# Minibinder mutations against a Deinococcus Knr4/Smi1-like domain-containing protein

Target: MSTEIDLAWKRIETWYEAQLLPIFRRQVRHAALADLLHPGATELQIAEAETLFGRPFPAEFRASLQRHDGAALWPGGEGLPPLEEAWTLTQSRRHALGLSPTEEQPSIDGVEQVWWHSAWWSFERDGGGNGTALDLQPAPGGQLGQVIGIDHETADRPLLATGVASYLNDVADLSEAGWYVASEGLAARDTLDETHPLSAGDLDTWRAKHGET

Starting binder: SEVIDRVEEYIAENDDPEEILAFLEETFEELIAEGDREAISLAFQVGDYMFGIDPIIRRLRRQ

Modelled complex:
Amino acid sequence: MSTEIDLAWKRIETWYEAQLLPIFRRQVRHAALADLLHPGATELQIAEAETLFGRPFPAEFRASLQRHDGAALWPGGEGLPPLEEAWTLTQSRRHALGLSPTEEQPSIDGVEQVWWHSAWWSFERDGGGNGTALDLQPAPGGQLGQVIGIDHETADRPLLATGVASYLNDVADLSEAGWYVASEGLAARDTLDETHPLSAGDLDTWRAKHGET
Amino acid sequence: SEVIDRVEEYIAENDDPEEILAFLEETFEELIAEGDREAISLAFQVGDYMFGIDPIIRRLRRQ
């Protein structure tokens, strides 16, 4: 039995095993895949996180957590924090609840344009204030469990993927295509040899260079 | 920014994780209290500094 989530993770695991783990072992000789793609969360751990958050996670996100609860060297960023750390990051972002953007803006692509929203769960960060979040209360036209970008300089919140499976497949697509390559510093790089969270612009740029439609 | 420069300098000059975290929490709270766009932007950055480098990678690299 395979879910769309399991199939996406198998692609990412294969890439980690082939590309990241060998380079990481140059610095940590006895490292295993589990040191980079952490074991899945238990149902109890997930339920505890849902209780703290105040909302149930979508089925795709639960399935993802049950396969891997966190990841090191996540392409484009510093990693996927495990549930406990992701809640702490979400809590830090929640301090911006109720603070107004410079201008009120309507939702865009089904995403509210605010600094933070109580239904957003952080699940990726770049170490510099940007990141990726799961959106559990989309604006009209959005989808429950959609994945959005978090920009620290503005309250602009772009839609990145319509769900966790789509997001993971986008990461796998870019990884398999060589967009994210572990360098001597074990950081994945983009087209400008920089590290940043996955963005819709990365996909558009890659597809334009490689002729995809 | 001057705030980020001070934060990075404090982290570089201190060895006590609890003192570093307390400094970051105080800075973060001050920025949230200011509440304008630039302060909130800096608060997002400072919030990320509270997590630092991935603890798993740091632990593995020491051994």

All structures and effects here come from computational predictions of the interface, not from measurements.

## Trial 1: Phe28Tyr + Ser41Tyr + Phe44Thr

The parent, meaning the best design so far, is the starting binder. Its Phe28 (helix 2) rests against target Ser92 and His95. On helix 3, Ser41 hydrogen-bonds to target His152, and Phe44 sits among target Arg93, Trp115, Trp116, Gly129, Ile150 and His152. Is a colleague right to expect weaker binding from this variant?

Prediction: Yes, much weaker. No reliable pose emerges. Tyrosine may be too bulky to replace Ser41, but the three effects cannot be separated.

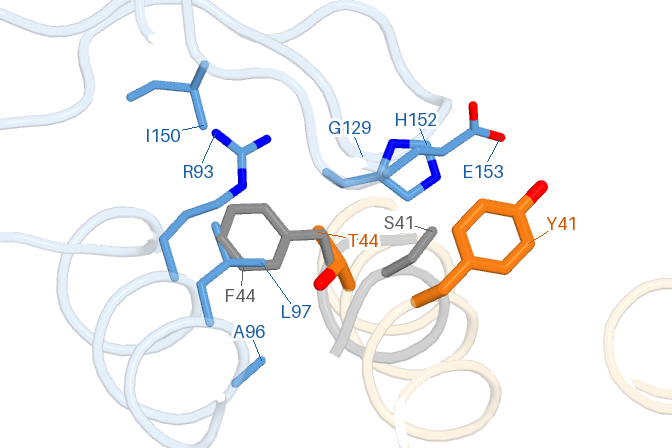
Phe44Thr and Ser41Tyr near target Arg93, Ile150 and His152, with old side chains gray, new ones orange and target residues blue. Each close-up shows one of several predicted models, with close polar atoms joined by dashes; the description keeps to bonds found in a majority of the models.

## Trial 2: Phe44Ser + Leu60Ile

Phe44 fills the pocket beside target Trp115, while Leu60 (helix 3) makes no lasting contact. Does this pair raise predicted binding?

Prediction: No, it lowers it sharply, and the binder cannot be placed with confidence. Serine may be too small and polar for the pocket, though Leu60Ile could contribute.

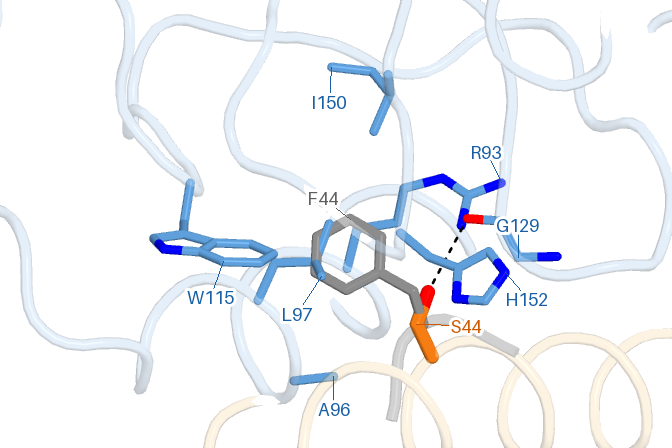
Phe44Ser with target Arg93, Trp115, Ile150 and His152.

## Trial 3: Phe51Ala + Arg58Thr + Leu60Val

On helix 3, Phe51 leans on target Leu89 and Arg125. Arg58 and Leu60 have no steady partners. Do these mutations compromise modelled binding?

Prediction: No, they strengthen it, and all three are carried forward. Ala51 keeps the Leu89 contact. Binder Asp48 switches its salt bridge from target Arg93 to Arg125 and adds a hydrogen bond to it. Removing the ring may give Arg125 room, although no mutation is tested alone.

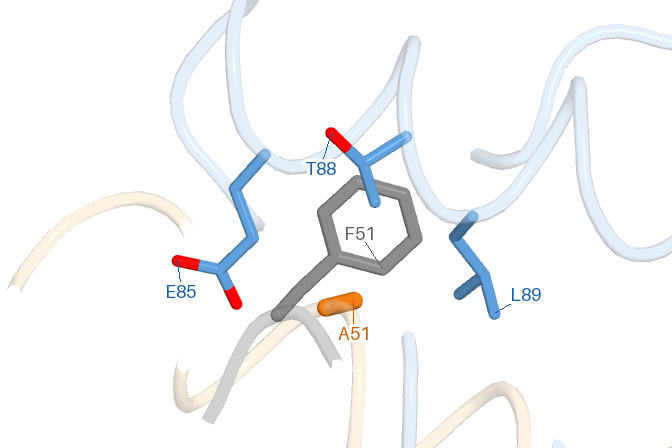
Phe51Ala near target Glu85, Thr88 and Leu89, with the old binder laid onto the new pose.

## Trial 4: Arg37Glu + Ala51Tyr + Asp54Ser

Arg37 (helix 3) lies against target Trp115 and hydrogen-bonds to the Glu153 backbone. Ala51 touches target Leu89, and Asp54 has no regular contact. Is the expected effect on affinity positive, negative or null?

Prediction: Strongly negative, most likely. Glu37 trades the Glu153 bond for bonds to target Thr102, Tyr51 still touches Leu89, and binder Asp48 regains its Arg93 salt bridge. An acid near Glu153 or renewed bulk at position 51 could be responsible.

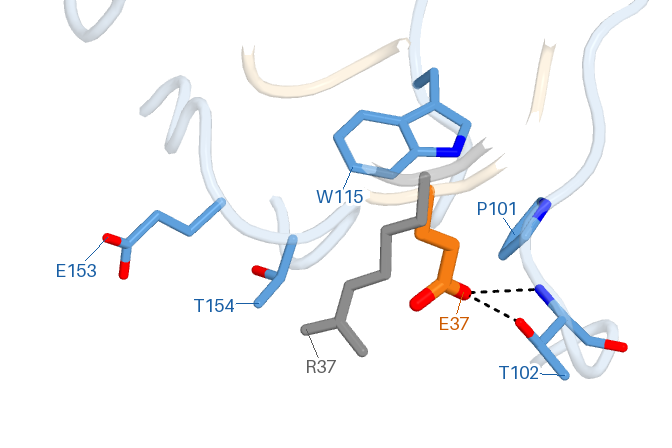
Arg37Glu with target Thr102, Trp115 and Glu153.

## Trial 5: Ala43Met

Ala43, on helix 3, makes no consistent target contact. What affinity change is expected with methionine?

Prediction: A large decrease. Met43 finds no steady partner, and the binder shifts: Phe28 leaves target Ser92 and His95, and Ile32 (helix 2) moves from His95 to Ser100. The larger side chain probably disturbs how helix 2 is seated.

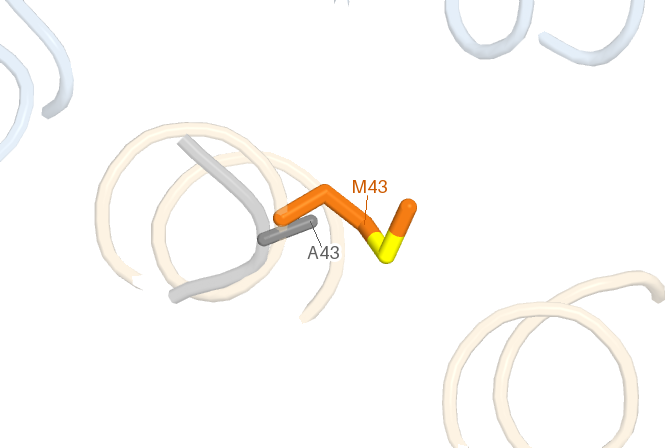
Ala43Met, with no target residue close enough to be drawn.

## Trial 6: Asp48Leu + Arg59Ala

Asp48 (helix 3) pairs with target Arg125 and hydrogen-bonds to the backbone of Gly127, Gly128 and Gly129, despite the like charge of nearby Asp126. Binder Arg59 touches target Gly211. Is the modelled variant a better, worse or equivalent binder?

Prediction: Far worse, with no dependable pose. Leucine's side chain offers neither charge nor hydrogen bonds, making it the likelier cause.

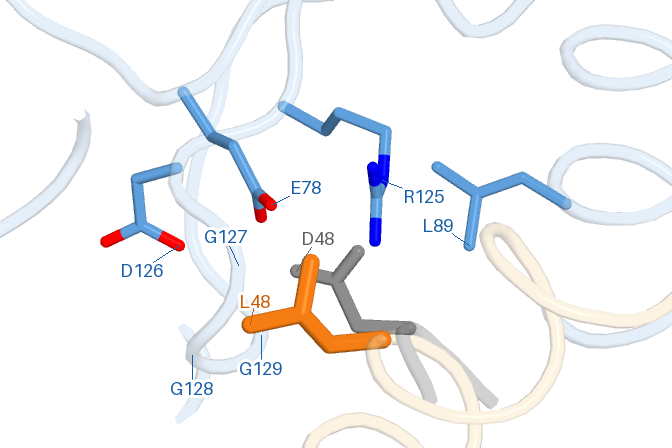
Asp48Leu by target Arg125 and Gly127 to Gly129, with the variant laid onto the parent's pose.

## Trial 7: Arg37Tyr + Phe44Thr

Arg37 contacts target Trp115 and Glu153, and Phe44 occupies the neighboring pocket. A colleague expects this variant to bind more poorly than the parent. Do you agree?

Prediction: Binding is comparable, and the parent stays. The binder shifts, Tyr37 keeps the Glu153 backbone bond, and Thr44 meets target Leu97, Gly129 and His152. Binder Phe28 and Ile32 pick up target Ala96, perhaps offsetting lost Trp115 contacts. The ring at position 44 is thus replaceable in this combination.

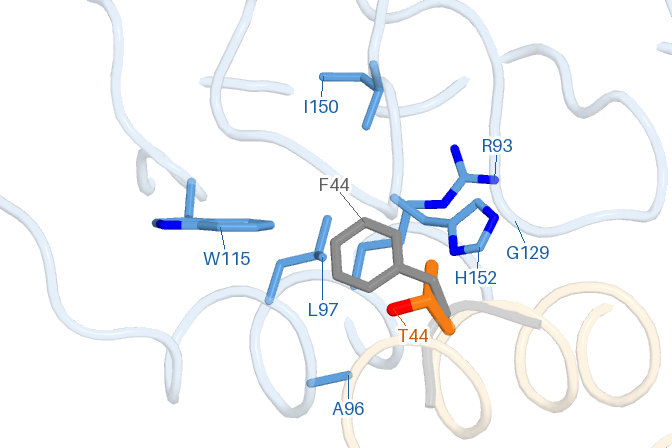
Phe44Thr with target Leu97, Trp115, Gly129 and His152.

## Trial 8: Asp48His

Asp48 links target Arg125 and the glycine loop, Gly127 to Gly129. Does histidine raise predicted binding?

Prediction: No, binding falls steeply. His48 holds only Gly127, and the salt bridge is gone. A mostly neutral ring apparently cannot replace a carboxylate that accepts hydrogen bonds from several directions.

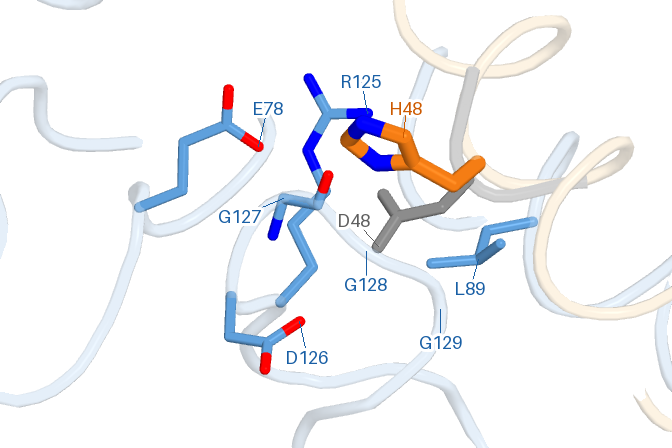
Asp48His beside target Arg125 and Gly127 to Gly129.

## Trial 9: Gln45Tyr + Met50Gln

On helix 3, Gln45 nestles against target Gly128 and His152, while Met50 grazes target Thr88. Is modelled binding compromised by this pair?

Prediction: Yes, severely, and no trustworthy pose is found. Tyrosine might crowd the glycine loop, but either mutation could be at fault.

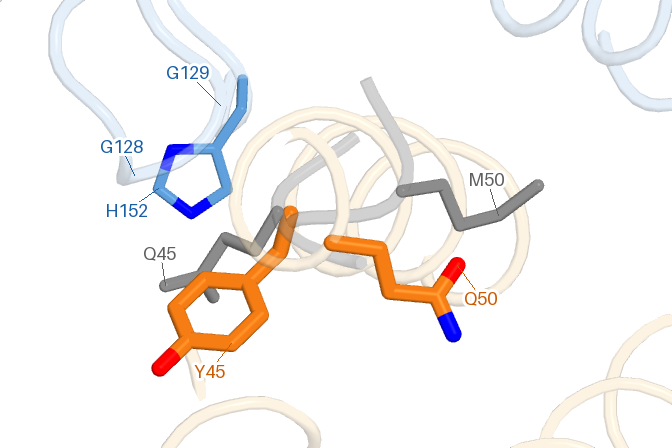
Gln45Tyr and Met50Gln, shown with target Gly128, Gly129 and His152.

## Trial 10: Asp54Gln

Asp54, on helix 3, has no stable hold on the target. Would you rate glutamine positive, negative or null for predicted affinity?

Prediction: Positive, most likely, and this becomes the parent. Gln54 lies against target Glu84 and Glu85 and hydrogen-bonds to Thr88, while binder Thr58 reaches Glu84. The longer, neutral amide probably spans the gap without being repelled by the glutamates.

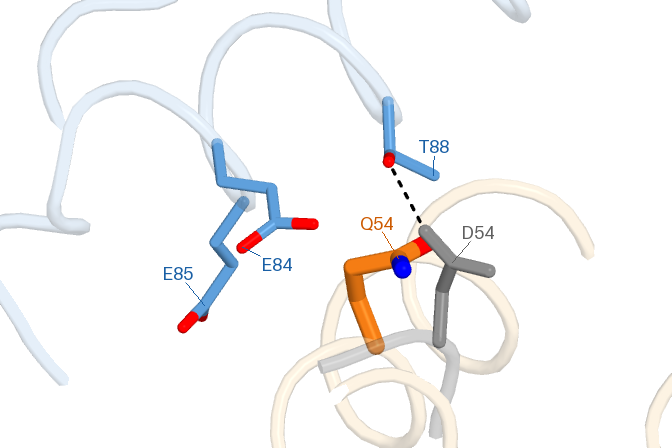
Asp54Gln with target Glu84, Glu85 and Thr88.

## Trial 11: Ala43Ile

Ala43 still has no steady target partner. What is the expected affinity change with isoleucine?

Prediction: A large drop. Ile43 reaches target Ala96 and Leu97, but binder Phe28 and Ile32 again lose His95. As with methionine, extra bulk seems to unseat helix 2, outweighing the new contacts.

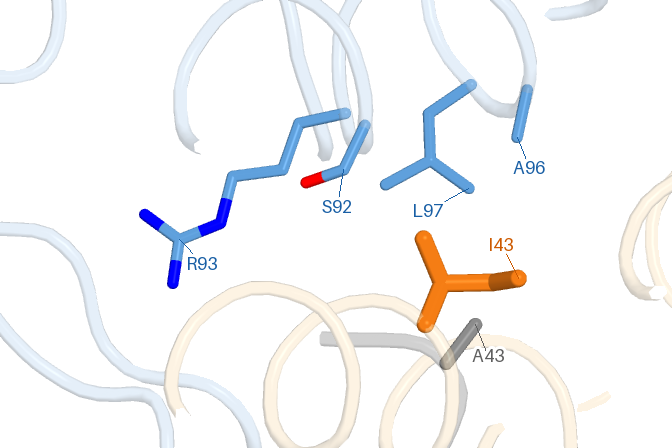
Ala43Ile near target Ser92, Arg93, Ala96 and Leu97.

## Trial 12: Ser41Trp + Gln45Leu + Gln54Lys

Ser41 hydrogen-bonds to target His152, Gln45 touches Gly128 and His152, and Gln54 engages Glu84, Glu85 and Thr88. Is the predicted result a better, worse or equivalent binder?

Prediction: Much worse. Trp41 lies against Trp115 and His152 without hydrogen bonds, Leu45 keeps only Gly128, and Lys54 merely touches Thr88, forming no salt bridge. The lost hydrogen bonds plausibly matter, though the blame cannot be divided.

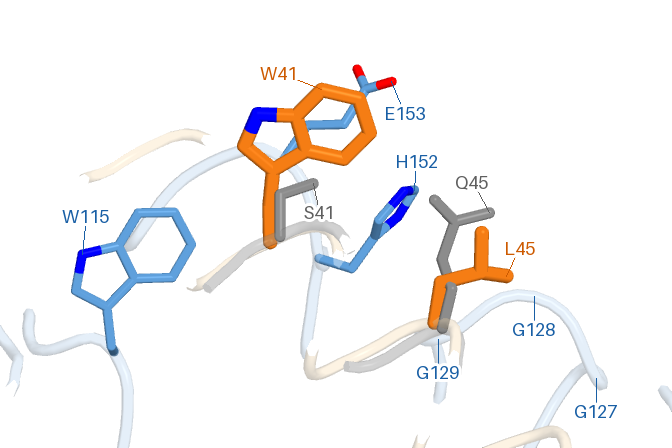
Ser41Trp and Gln45Leu with target Trp115, Gly128 and His152.

## Trial 13: Ile40Val + Gly47Leu

On helix 3, Ile40 contacts target Leu99 and Trp115, and Gly47 skims target Leu89 and Ser92. Is a colleague correct to predict weaker binding than the parent's?

Prediction: Yes, far weaker. Val40 loses Leu99, and Leu47 presses on target Ser92 and Arg93. Binder Phe28, Ile32 and Arg37 each lose contact with a partner. Leucine may wedge the surfaces apart, although the shorter valine could also contribute.

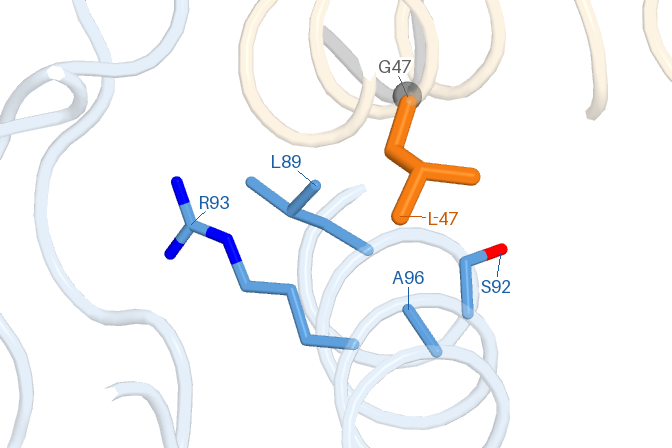
Gly47Leu against target Leu89, Ser92, Arg93 and Ala96.

## Trial 14: Asp48His

Asp48 still grips target Arg125 and the glycine loop, but the parent now carries Gln54. Does histidine raise predicted binding in this setting?

Prediction: No, it again lowers it greatly. His48 only touches Gly127, and Gln54 loses its hydrogen bond to target Thr88. The carboxylate seems just as necessary here.

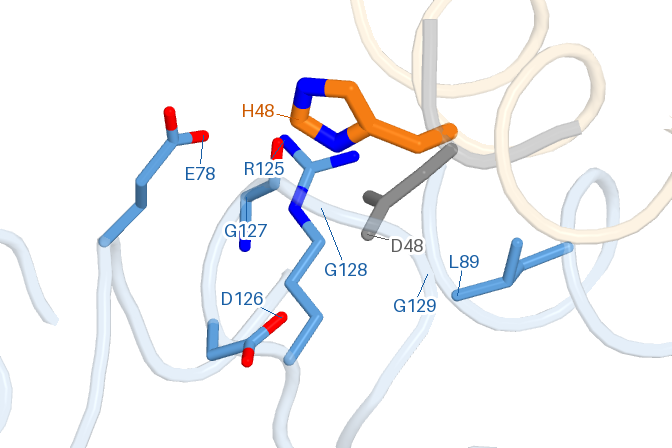
Asp48His with target Arg125, Asp126 and Gly127 to Gly129.

## Trial 15: Ile32Phe + Gln45Asp + Pro55Lys

Ile32 rests on target His95, Gln45 meets Gly128 and His152, and Pro55 (helix 3) brushes target Glu85. Do these mutations compromise expected binding?

Prediction: Yes, heavily, leaving no credible pose. Aspartate adds negative charge near a loop already holding binder Asp48, which may be unfavorable, but the other mutations remain suspects.

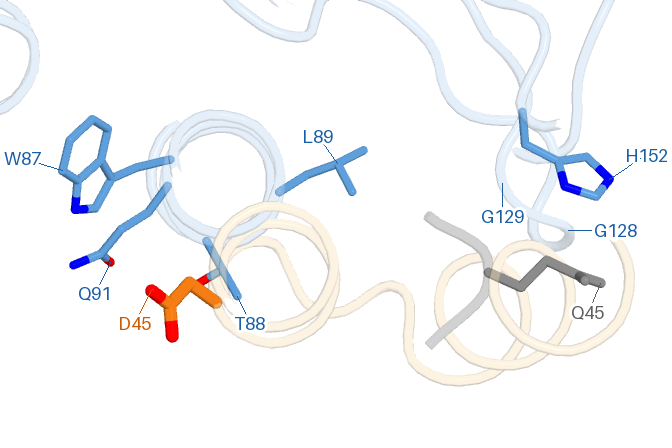
Gln45Asp with target Gly128, Gly129 and His152, the variant laid onto the parent's pose.

## Trial 16: Phe28Asn + Pro55Gly

Phe28 lies against target Ser92 and His95, while Pro55 only just reaches Glu85. Is the pair positive, negative or null for predicted affinity?

Prediction: Positive, most likely, and both mutations are kept. The new residues make only glancing contact. However, binder Glu29 gains target His95, Ile32 gains Ala96 and Met50 settles on Thr88, while Ala51 leaves Leu89 and Thr58 slips from Glu84. Removing the ring or the rigid proline may let the helices sit better.

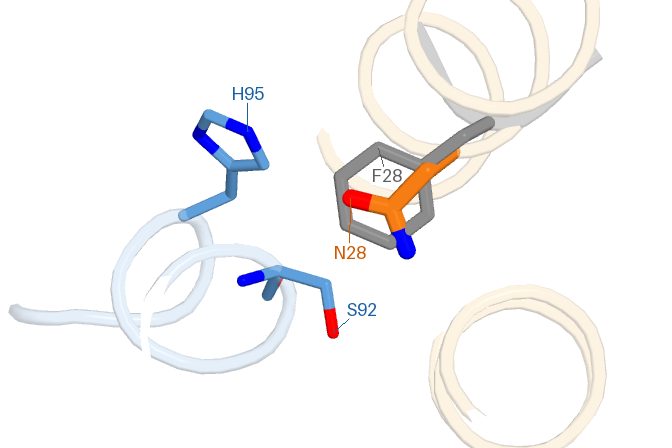
Phe28Asn with target Ser92 and His95.

## Trial 17: Phe44Tyr

Phe44 is surrounded by target Arg93, Trp115, Trp116, Ile150 and His152. What affinity change is expected from adding a hydroxyl?

Prediction: None to speak of, so the parent stays. Tyr44 keeps those contacts and hydrogen-bonds to target Arg157 and the Trp115 backbone, while binder Arg37 loses its Glu153 bond. That loss and the cost of burying a hydroxyl may cancel the gain.

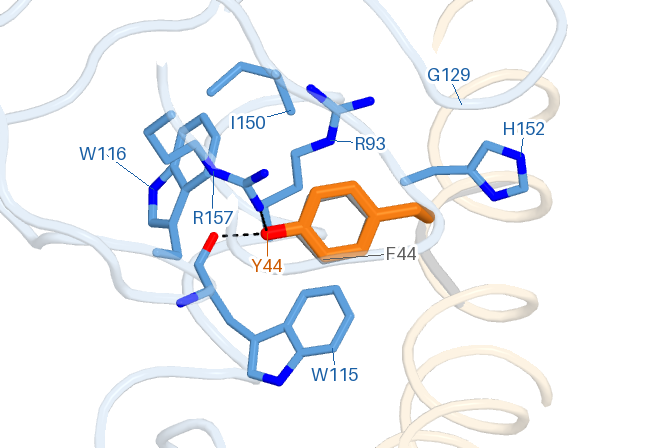
Phe44Tyr among target Arg93, Trp115, Trp116, His152 and Arg157.

## Trial 18: Ala51His + Gln54His

Ala51 now touches target Arg125. Gln54 contacts Glu84 and Glu85 and hydrogen-bonds to Thr88. Is the modelled variant better, worse or equivalent?

Prediction: A far worse binder. His51 hydrogen-bonds to Arg125 and the Glu85 backbone, but binder Asp48 loses its backbone bond to Arg125 and adds a salt bridge to target Arg93. His54 retains only a touch on Thr88. A ring at position 51 may again intrude on Arg125, with the loss of Gln54 possibly adding to the cost.

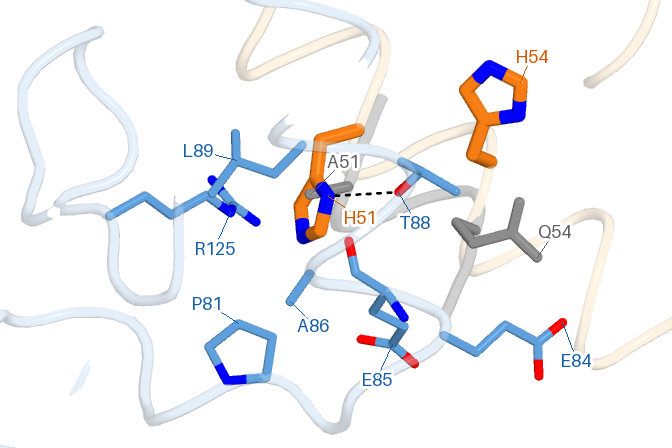
Ala51His and Gln54His with target Glu84, Glu85, Thr88, Leu89 and Arg125.

## The best design

The variant from trial 16 is best overall and is predicted to bind far better than the starting binder, with a confidently modelled interface. It carries Phe28Asn + Phe51Ala + Asp54Gln + Pro55Gly + Arg58Thr + Leu60Val.

Final binder: SEVIDRVEEYIAENDDPEEILAFLEETNEELIAEGDREAISLAFQVGDYMAGIQGIITRVRRQ

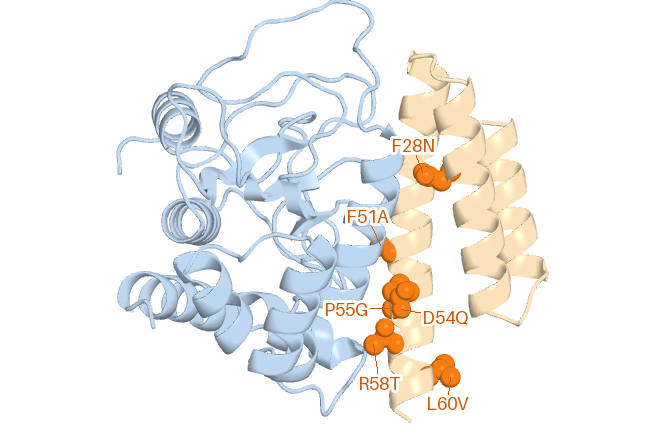
The final complex, with the target pale blue, the binder pale orange and side chains that differ from the start as orange spheres.

## What this target wants

The predictions favor an interface carried by binder helix 3, with Asp48 pairing with target Arg125 and bonding to the glycine loop. Phenylalanine or tyrosine at position 44 suits the Trp115 pocket, though threonine is tolerated alongside Tyr37. Around it, Arg37, Ile40, Ser41 and Gln45 are worth keeping to meet target Leu99, Trp115, His152 and Glu153, although they are only varied in combinations.

Farther along, neutral Gln54 suits target Glu84, Glu85 and Thr88, and in the final model binder Thr58 and Arg61 also engage Glu84. On helix 2, Glu29 and Ile32 cover target His95, and position 28 needs no ring.

The predictions disfavor replacing Asp48 or enlarging Ala43. Less certainly, they argue against bulk at binder positions 41, 47 and 51. Added contacts alone are a poor guide, since they often come at the expense of existing ones.